Nanobody variants against a DUF2283 protein

The target is a DUF2283 domain-containing protein from Bacillaceae: METRYKAIAVNEKDLFVSVYCNYVNLSDAKSAYQEDKDDSIVIEMTNNENRIGAVCIGIDEAERIALALLNISNSIKY

The starting nanobody, numbered sequentially along its chain, is: QVQLVESGGGLVQAGDSLRVSCAGSGFTYSLLDLGWFRQAPGKEREFVASIFFNGRIYYADSVRGRFTISRDNAESMMYLQMNSLKPEDTAVYYCAATSKSSDDYDNPEKYDYWGQGTQVTVSS

Backbone model:
């Protein structure tokens, strides 16, 4: 599966937020979506490489979060 | 501290079914990736099945279609339902767990916590 994005927490050394696909194969993610099992996105928090929190969400909710992040950051930049 | 205890092993006939269980304690169980490994005398520990925190399930080719892994986060339990057992399934079965965020589902080095094992013996 494609890219895992990982962002470090401000003023932290080993605390990260990661986003990635819940499925190893893209075909499995597409099948789950078509079957109304929209659970393809993981958002997780790790400390020293250990998972300390995580949620699985759907693509539609993930898109809403992405737009919120862009709106917030663009409002500050521009 | 994560602690794991297997149960449910025993002696059965080829073709029979058996369910082994793994009781977990200590850590937030729902965040763990879990697995079953087995080891026959004189052989290396081999992957059987795993179930990740997010619900993804993996099986070794040798057990696919015969074994079913499941978990119950509310009770901190993992199960392995073994159907159509064969003599080559004879082994000590170990449950394993980790909070490490990696995709190495079939690699014993991924798993930080191990039970002491339960013996499964399948006679012909």
């Amino acid at each position: 599966m494609e890219t895992r994005y990982k962002a470090i927490a401000v003023n932290e050394k080993d605390l990260f937020v990661s986003v990635y696909c819940n499925y190893v194969n893209l075909s499995d993610a597409k099948s789950a979506y078509q079957e109304d099992k929209d659970d393809s996105i993981v958002i997780e928090m790790t400390n020293n490489e250990n998972r300390i929190g995580a949620v699985c969400i759907g693509i539609d909710e993930a898109e809403r979060i992405a737009l919120a992040l862009l709106n917030i950051s663009n409002s500050i930049k521009y | 501290q994560v602690q794991l205890v297997e149960s449910g092993g025993g002696l059965v006939q080829a073709g029979d079914s058996l369910r082994v269980s793994c009781a977990g304690s200590g850590f937030t169980y729902s965040l763990l990736d879990l697995g079953w490994f087995r080891q026959a005398p004189g052989k290396e520990r081999e992957f059987v099945a795993s179930i990740f925190f997010n619900g993804r399930i993996y099986y070794a080719d040798s057990v696919r279609g015969r074994f079913t892994i499941s978990r119950d986060n509310a009770e901190s339990m993992m199960y392995l339902q073994m159907n159509s057992l064969k003599p080559e399934d004879t082994a000590v079965y170990y449950c394993a767990a980790t909070s490490k965020s990696s995709d190495d589902y079939d690699n014993p080095e991924k798993y930080d916590y191990w039970g002491q094992g339960t013996q499964v013996t399948v006679s012909s």

All structures and outcomes here are computed predictions, not measurements.

How does Ser99Arg + Ser101Thr in CDR3 compare with the starting nanobody, the initial reference?

Prediction: It ranks worse. Ser99 hydrogen-bonds to target Asn50 and Ser101 to target Glu44, while their backbones pair with target Arg51 and Glu49. The variant cannot be placed reliably. Larger side chains may crowd this stretch, but neither replacement can be blamed alone.

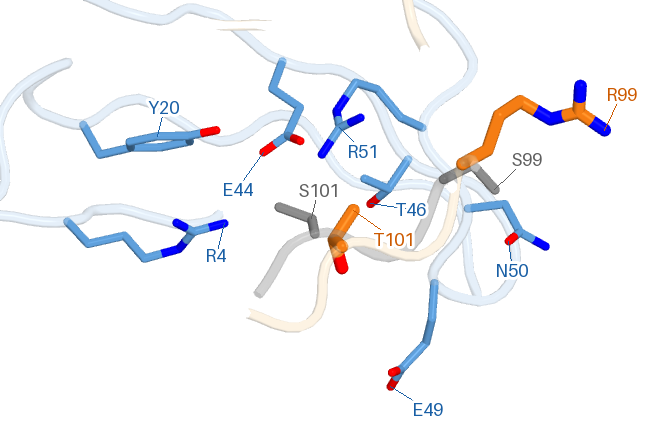
Ser99Arg + Ser101Thr, with old side chains gray, new ones orange and target residues, including Glu44, Asn50 and Arg51, blue. Only one of the repeated predictions is pictured each time, with dashes for its possible hydrogen bonds; a bond that most other predictions lack is treated as absent in the text.

What does Ser99Asn do?

Prediction: The ranking is about the same, so the reference stays. Asparagine trades the hydrogen bond to target Asn50 for packing and keeps the backbone bond to target Arg51, suggesting that the hydroxyl is dispensable.

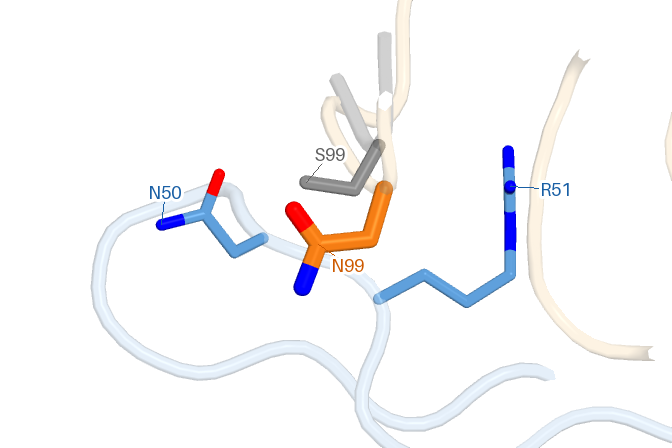
Ser99Asn beside target Asn50 and Arg51.

What follows from Asp33Tyr + Tyr58Trp?

Prediction: The pair is expected to hurt. In the reference, Asp33 in CDR1 forms a salt bridge with target Arg51, and Tyr58 in CDR2 rests against target Val24. The variant has no dependable pose, which could reflect lost charge, added bulk or both.

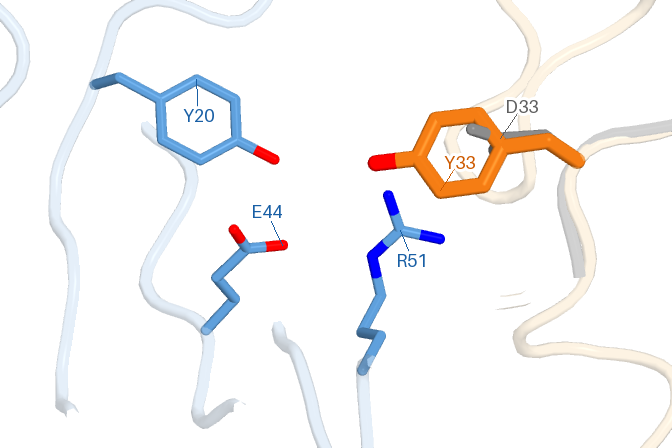
Asp33Tyr overlaid on the reference pose, near target Tyr20, Glu44 and Arg51.

How does Tyr58Phe fare?

Prediction: The effect is neutral, and Tyr58 stays. Without its hydroxyl, the ring no longer holds steadily against target Val24, while binder Leu31 gains contact with target Ala54. These shifts may offset each other.

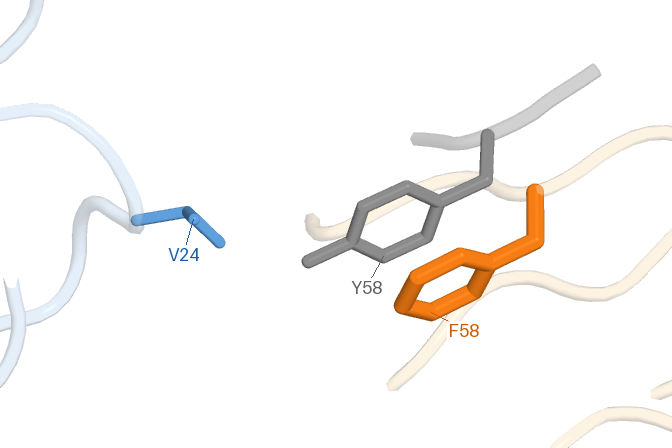
Tyr58Phe next to target Val24.

Does Ser99Phe change the ranking?

Prediction: Hardly, and it is not adopted. Like asparagine, phenylalanine lies against target Asn50 and preserves the backbone bond to target Arg51, though binder Asn54 loses its packing with target Asn22. Position 99 appears to have room for a ring.

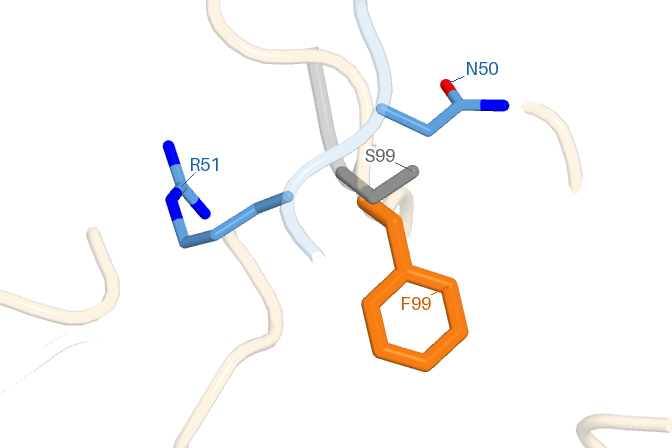
Ser99Phe with target Asn50 and Arg51.

What about Asp33Tyr alone?

Prediction: This variant ranks worse. Tyrosine cannot reproduce the salt bridge to target Arg51, and no reliable pose emerges. The replacement is thus unfavorable even without Tyr58Trp, plausibly because the arginine loses its charge partner.

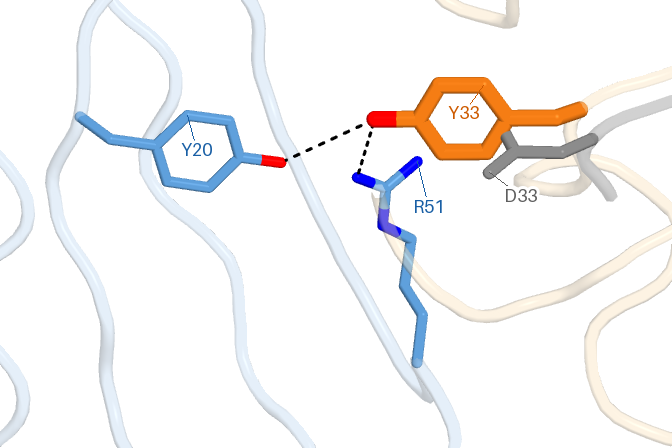
Asp33Tyr near target Tyr20 and Arg51.

What is the effect of Lys100Arg + Asp103Tyr in CDR3?

Prediction: The predicted effect is positive, and this becomes the reference. Asp103 has no lasting contact, whereas Tyr103 lies against target Glu2, Tyr20, Tyr23 and Val24 and hydrogen-bonds to the target's Cys21 backbone. Binder Arg56 gains a hydrogen bond to target Tyr23 and binder Tyr105 reaches Val24, although binder Ser101 loses its backbone bond to target Glu49. Position 100 only grazes the target either way, so tyrosine is the likelier contributor, but the pair does not isolate it.

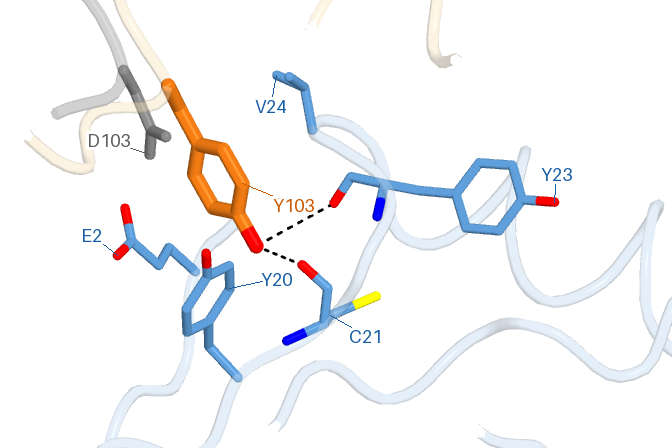
Asp103Tyr among target Glu2, Tyr20, Cys21, Tyr23 and Val24.

How does Asn54Arg + Ser99Asn compare?

Prediction: It ranks worse. Asn54 in CDR2 packs and hydrogen-bonds with target Asn22, and the variant yields no trustworthy pose. Since Ser99Asn is neutral in the starting nanobody, a poor fit of the long, charged arginine is the more plausible cause.

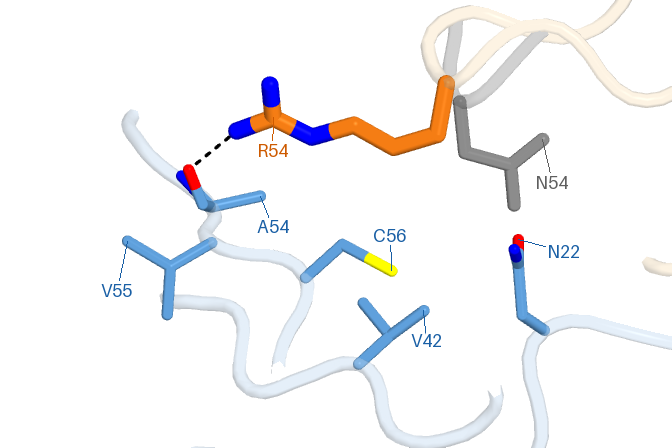
Asn54Arg near target Asn22, Val42 and Cys56.

What does Leu32Ser in CDR1 do?

Prediction: It is expected to help and is carried forward. Both side chains only brush target Arg51, so their contacts do not explain the gain. Binder Arg100 now settles against target Glu49, perhaps through an indirect loop adjustment.

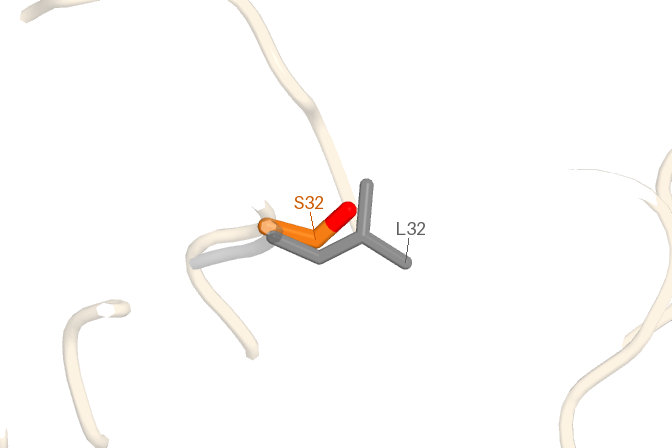
Leu32Ser, with no target residue close enough to draw.

How does Tyr103Lys fare?

Prediction: The predicted effect is negative. Lysine forms a salt bridge with target Glu2 and hydrogen-bonds to the target backbone at Cys21 and Tyr23, but gives up packing with target Tyr20. Binder Tyr58, Arg100 and Ser101 each lose an interaction too. The new polar contacts apparently cannot make up for the ring.

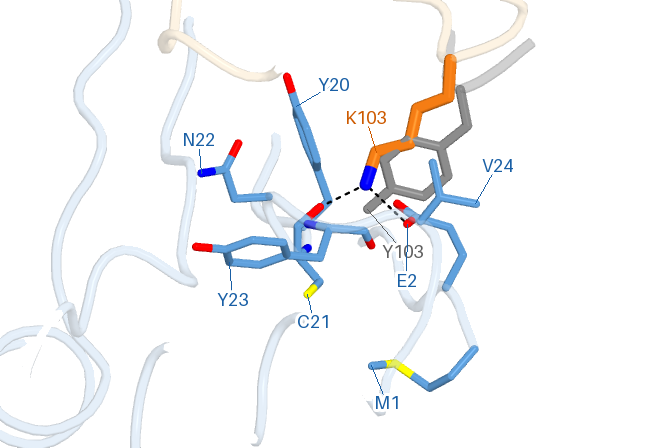
Tyr103Lys among target Glu2, Tyr20, Cys21, Tyr23 and Val24.

What comes of Ser99Leu + Asn107Asp in CDR3?

Prediction: The variant ranks better, and both replacements join the reference. Leucine swaps the hydrogen bond to target Asn50 for packing and keeps the backbone bond to target Arg51. Position 107 has no persistent contact before or after, and binder Ser101 loses a hydrogen bond to target Tyr20. These contacts leave the source of the gain unclear.

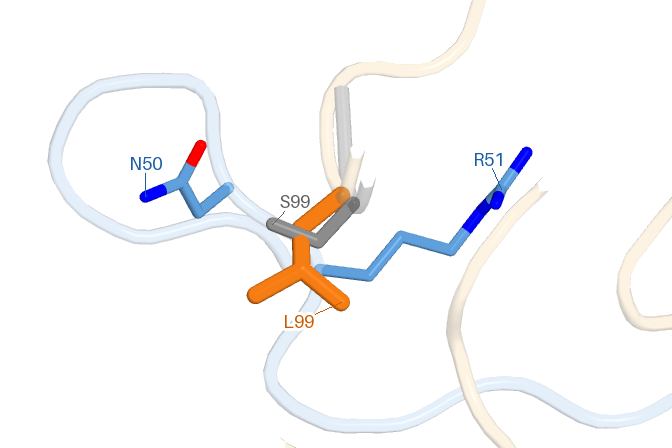
Ser99Leu beside target Asn50 and Arg51.

Where does Asp33Gln + Asn54Asp rank?

Prediction: It ranks far worse. The pair removes the charge facing target Arg51 and introduces one beside target Asn22. With no reliable pose, the two contributions cannot be separated here.

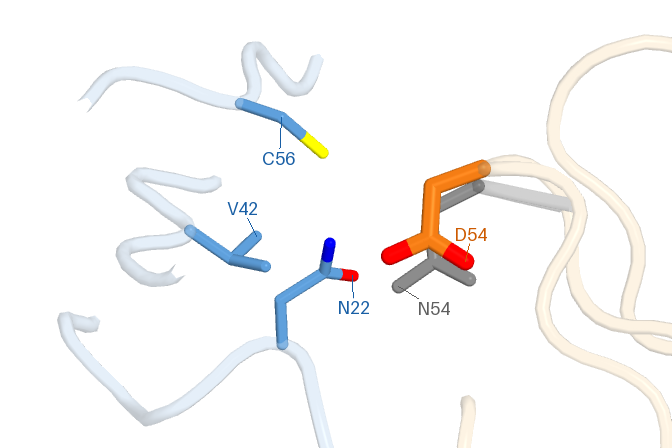
Asn54Asp overlaid on the reference pose, near target Asn22, Val42 and Cys56.

What does Asn54Thr do?

Prediction: It ranks better and becomes the reference. Threonine keeps the hydrogen bond and packing with target Asn22 and also touches target Cys56, while binder Phe53 reaches target Val42. A compact side chain bearing both a hydroxyl and a methyl seems to suit this partly nonpolar patch.

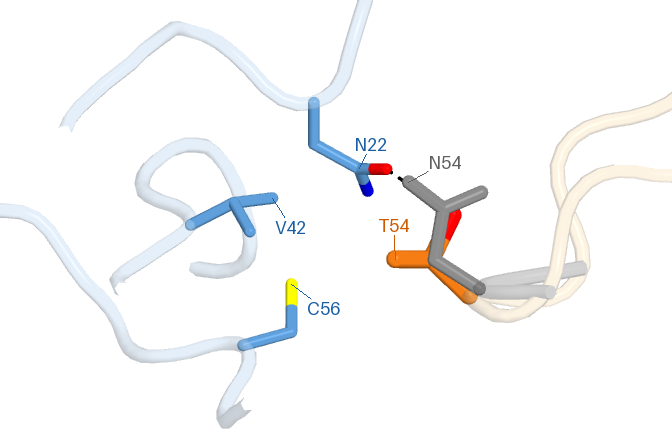
Asn54Thr with target Asn22, Val42 and Cys56.

What about Asp33Gln by itself?

Prediction: It is expected to hurt greatly. The salt bridge to target Arg51 dwindles to a glancing contact, and binder Phe52 and Phe53 lose their packing with target Val24 and Val42, respectively. Together with Asp33Tyr, this suggests that hydrogen-bonding ability is no substitute for negative charge here.

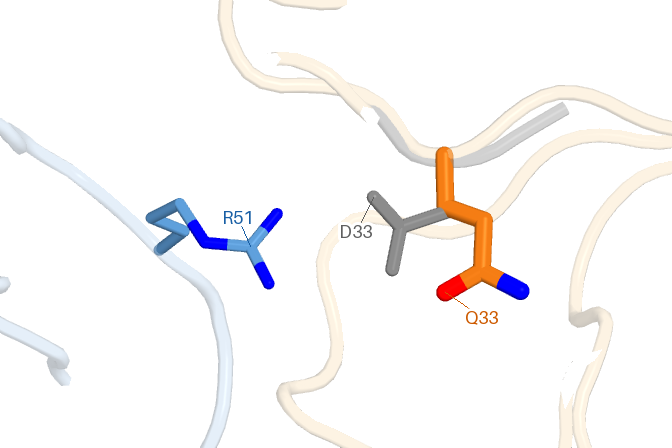
Asp33Gln beside target Arg51.

How does Arg100Lys + Ser101Asp compare?

Prediction: It ranks about level, leaving the reference unchanged. Lysine preserves the packing with target Glu49. Ser101 in this reference hydrogen-bonds to target Arg4, Tyr20 and Glu44; aspartate instead forms a salt bridge with Arg4 but sits near the negative Glu44. Attraction and repulsion may cancel.

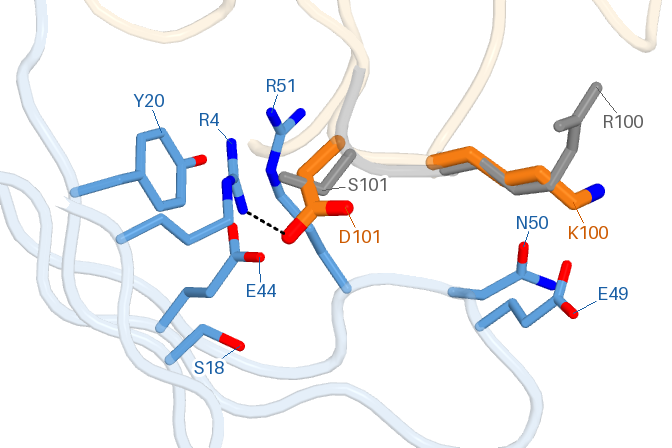
Arg100Lys + Ser101Asp near target Arg4, Tyr20, Glu44 and Glu49.

What is the effect of Tyr103Leu?

Prediction: Leucine ranks worse. It still touches target Val24 but loses tyrosine's packing with target Met1 and Tyr20 and the hydrogen bond to target Cys21. Binder Phe52 also loses contact with Val24. Hydrophobicity alone seems insufficient without the ring's reach and hydroxyl.

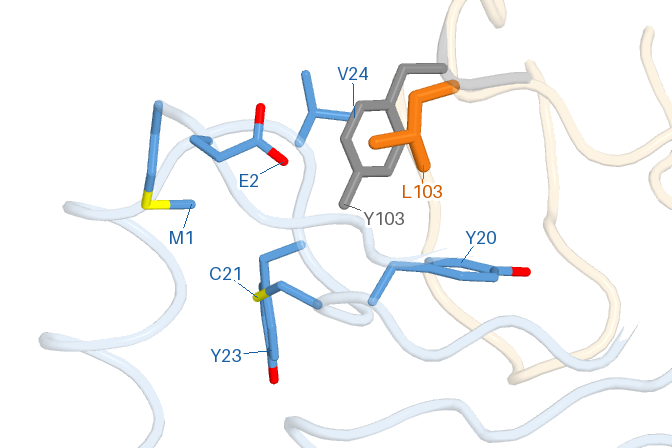
Tyr103Leu among target Met1, Tyr20, Cys21 and Val24.

What happens with Tyr103Asp, which restores the starting residue?

Prediction: The predicted effect is negative. Aspartate retains only target Val24 among tyrosine's partners and brings like charge close to target Glu2, while binder Phe52 again loses its packing. This supports a contribution from tyrosine to the earlier paired gain.

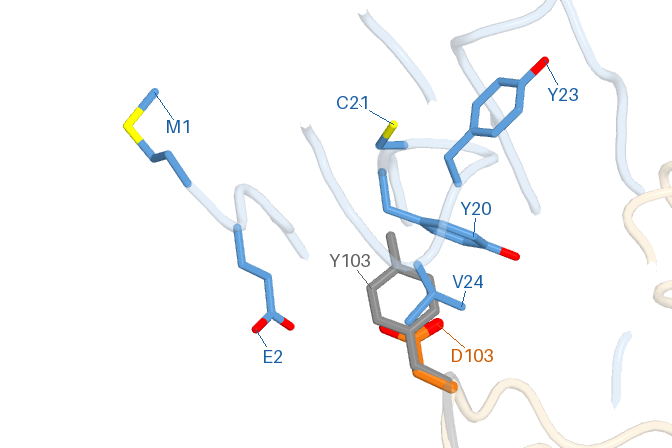
Tyr103Asp near target Glu2, Tyr20, Cys21 and Val24.

How does Leu99Arg + Tyr103Glu fare?

Prediction: The pair ranks far worse. Arg99 keeps leucine's contacts, but Glu103 merely skims target Val24, and binder Phe52, Phe53 and Arg100 all lose packing. The contacts point toward position 103, although arginine may share the cost.

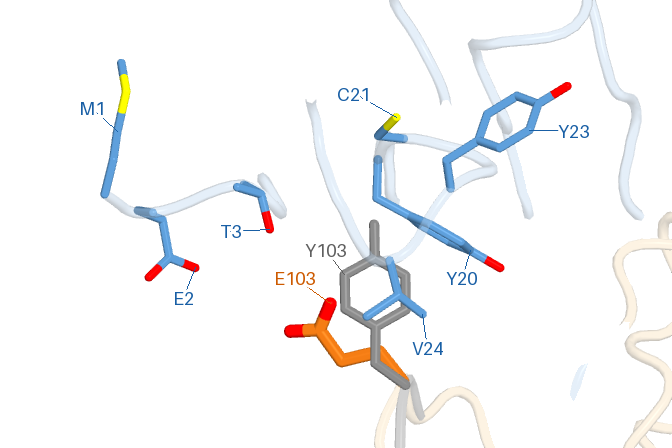
Tyr103Glu among target Met1, Glu2, Tyr20 and Val24.

The best design overall carries Leu32Ser + Asn54Thr + Ser99Leu + Lys100Arg + Asp103Tyr + Asn107Asp. It ranks far better than the start and has a confidently predicted interface. Its sequence is: QVQLVESGGGLVQAGDSLRVSCAGSGFTYSLSDLGWFRQAPGKEREFVASIFFTGRIYYADSVRGRFTISRDNAESMMYLQMNSLKPEDTAVYYCAATLRSSYDYDDPEKYDYWGQGTQVTVSS

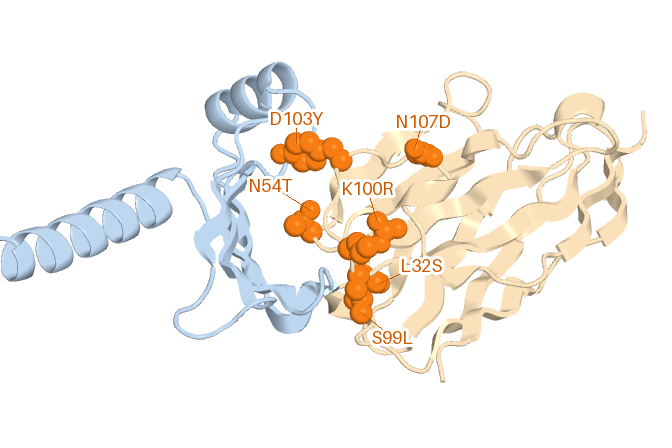
The whole complex, with the target pale blue, the binder pale orange and side chains that differ from the start as orange spheres.

Against this target, the predictions favor a binder that surrounds target Arg51, with a salt bridge from binder Asp33, packing from binder Leu31 and Phe53, and a backbone bond from position 99. That position accepts serine, asparagine, phenylalanine and leucine, probably because the bond needs no particular side chain. They also favor tyrosine at 103, whose ring and hydroxyl can cover target Tyr20 and Val24 while bonding to the target's Cys21 backbone.

Around these sites, the favored design gathers aromatic binder residues Phe52, Tyr58 and Tyr105 on target Val24. Small hydroxyl-bearing side chains suit position 54, facing target Asn22 and Cys56, and position 101, between the oppositely charged target Arg4 and Glu44. Serine is preferred to leucine at 32 despite little direct contact. The predictions argue against neutralizing Asp33, against a charged or aliphatic residue at 103 and, more tentatively because the evidence comes from paired replacements, against either charge at 54.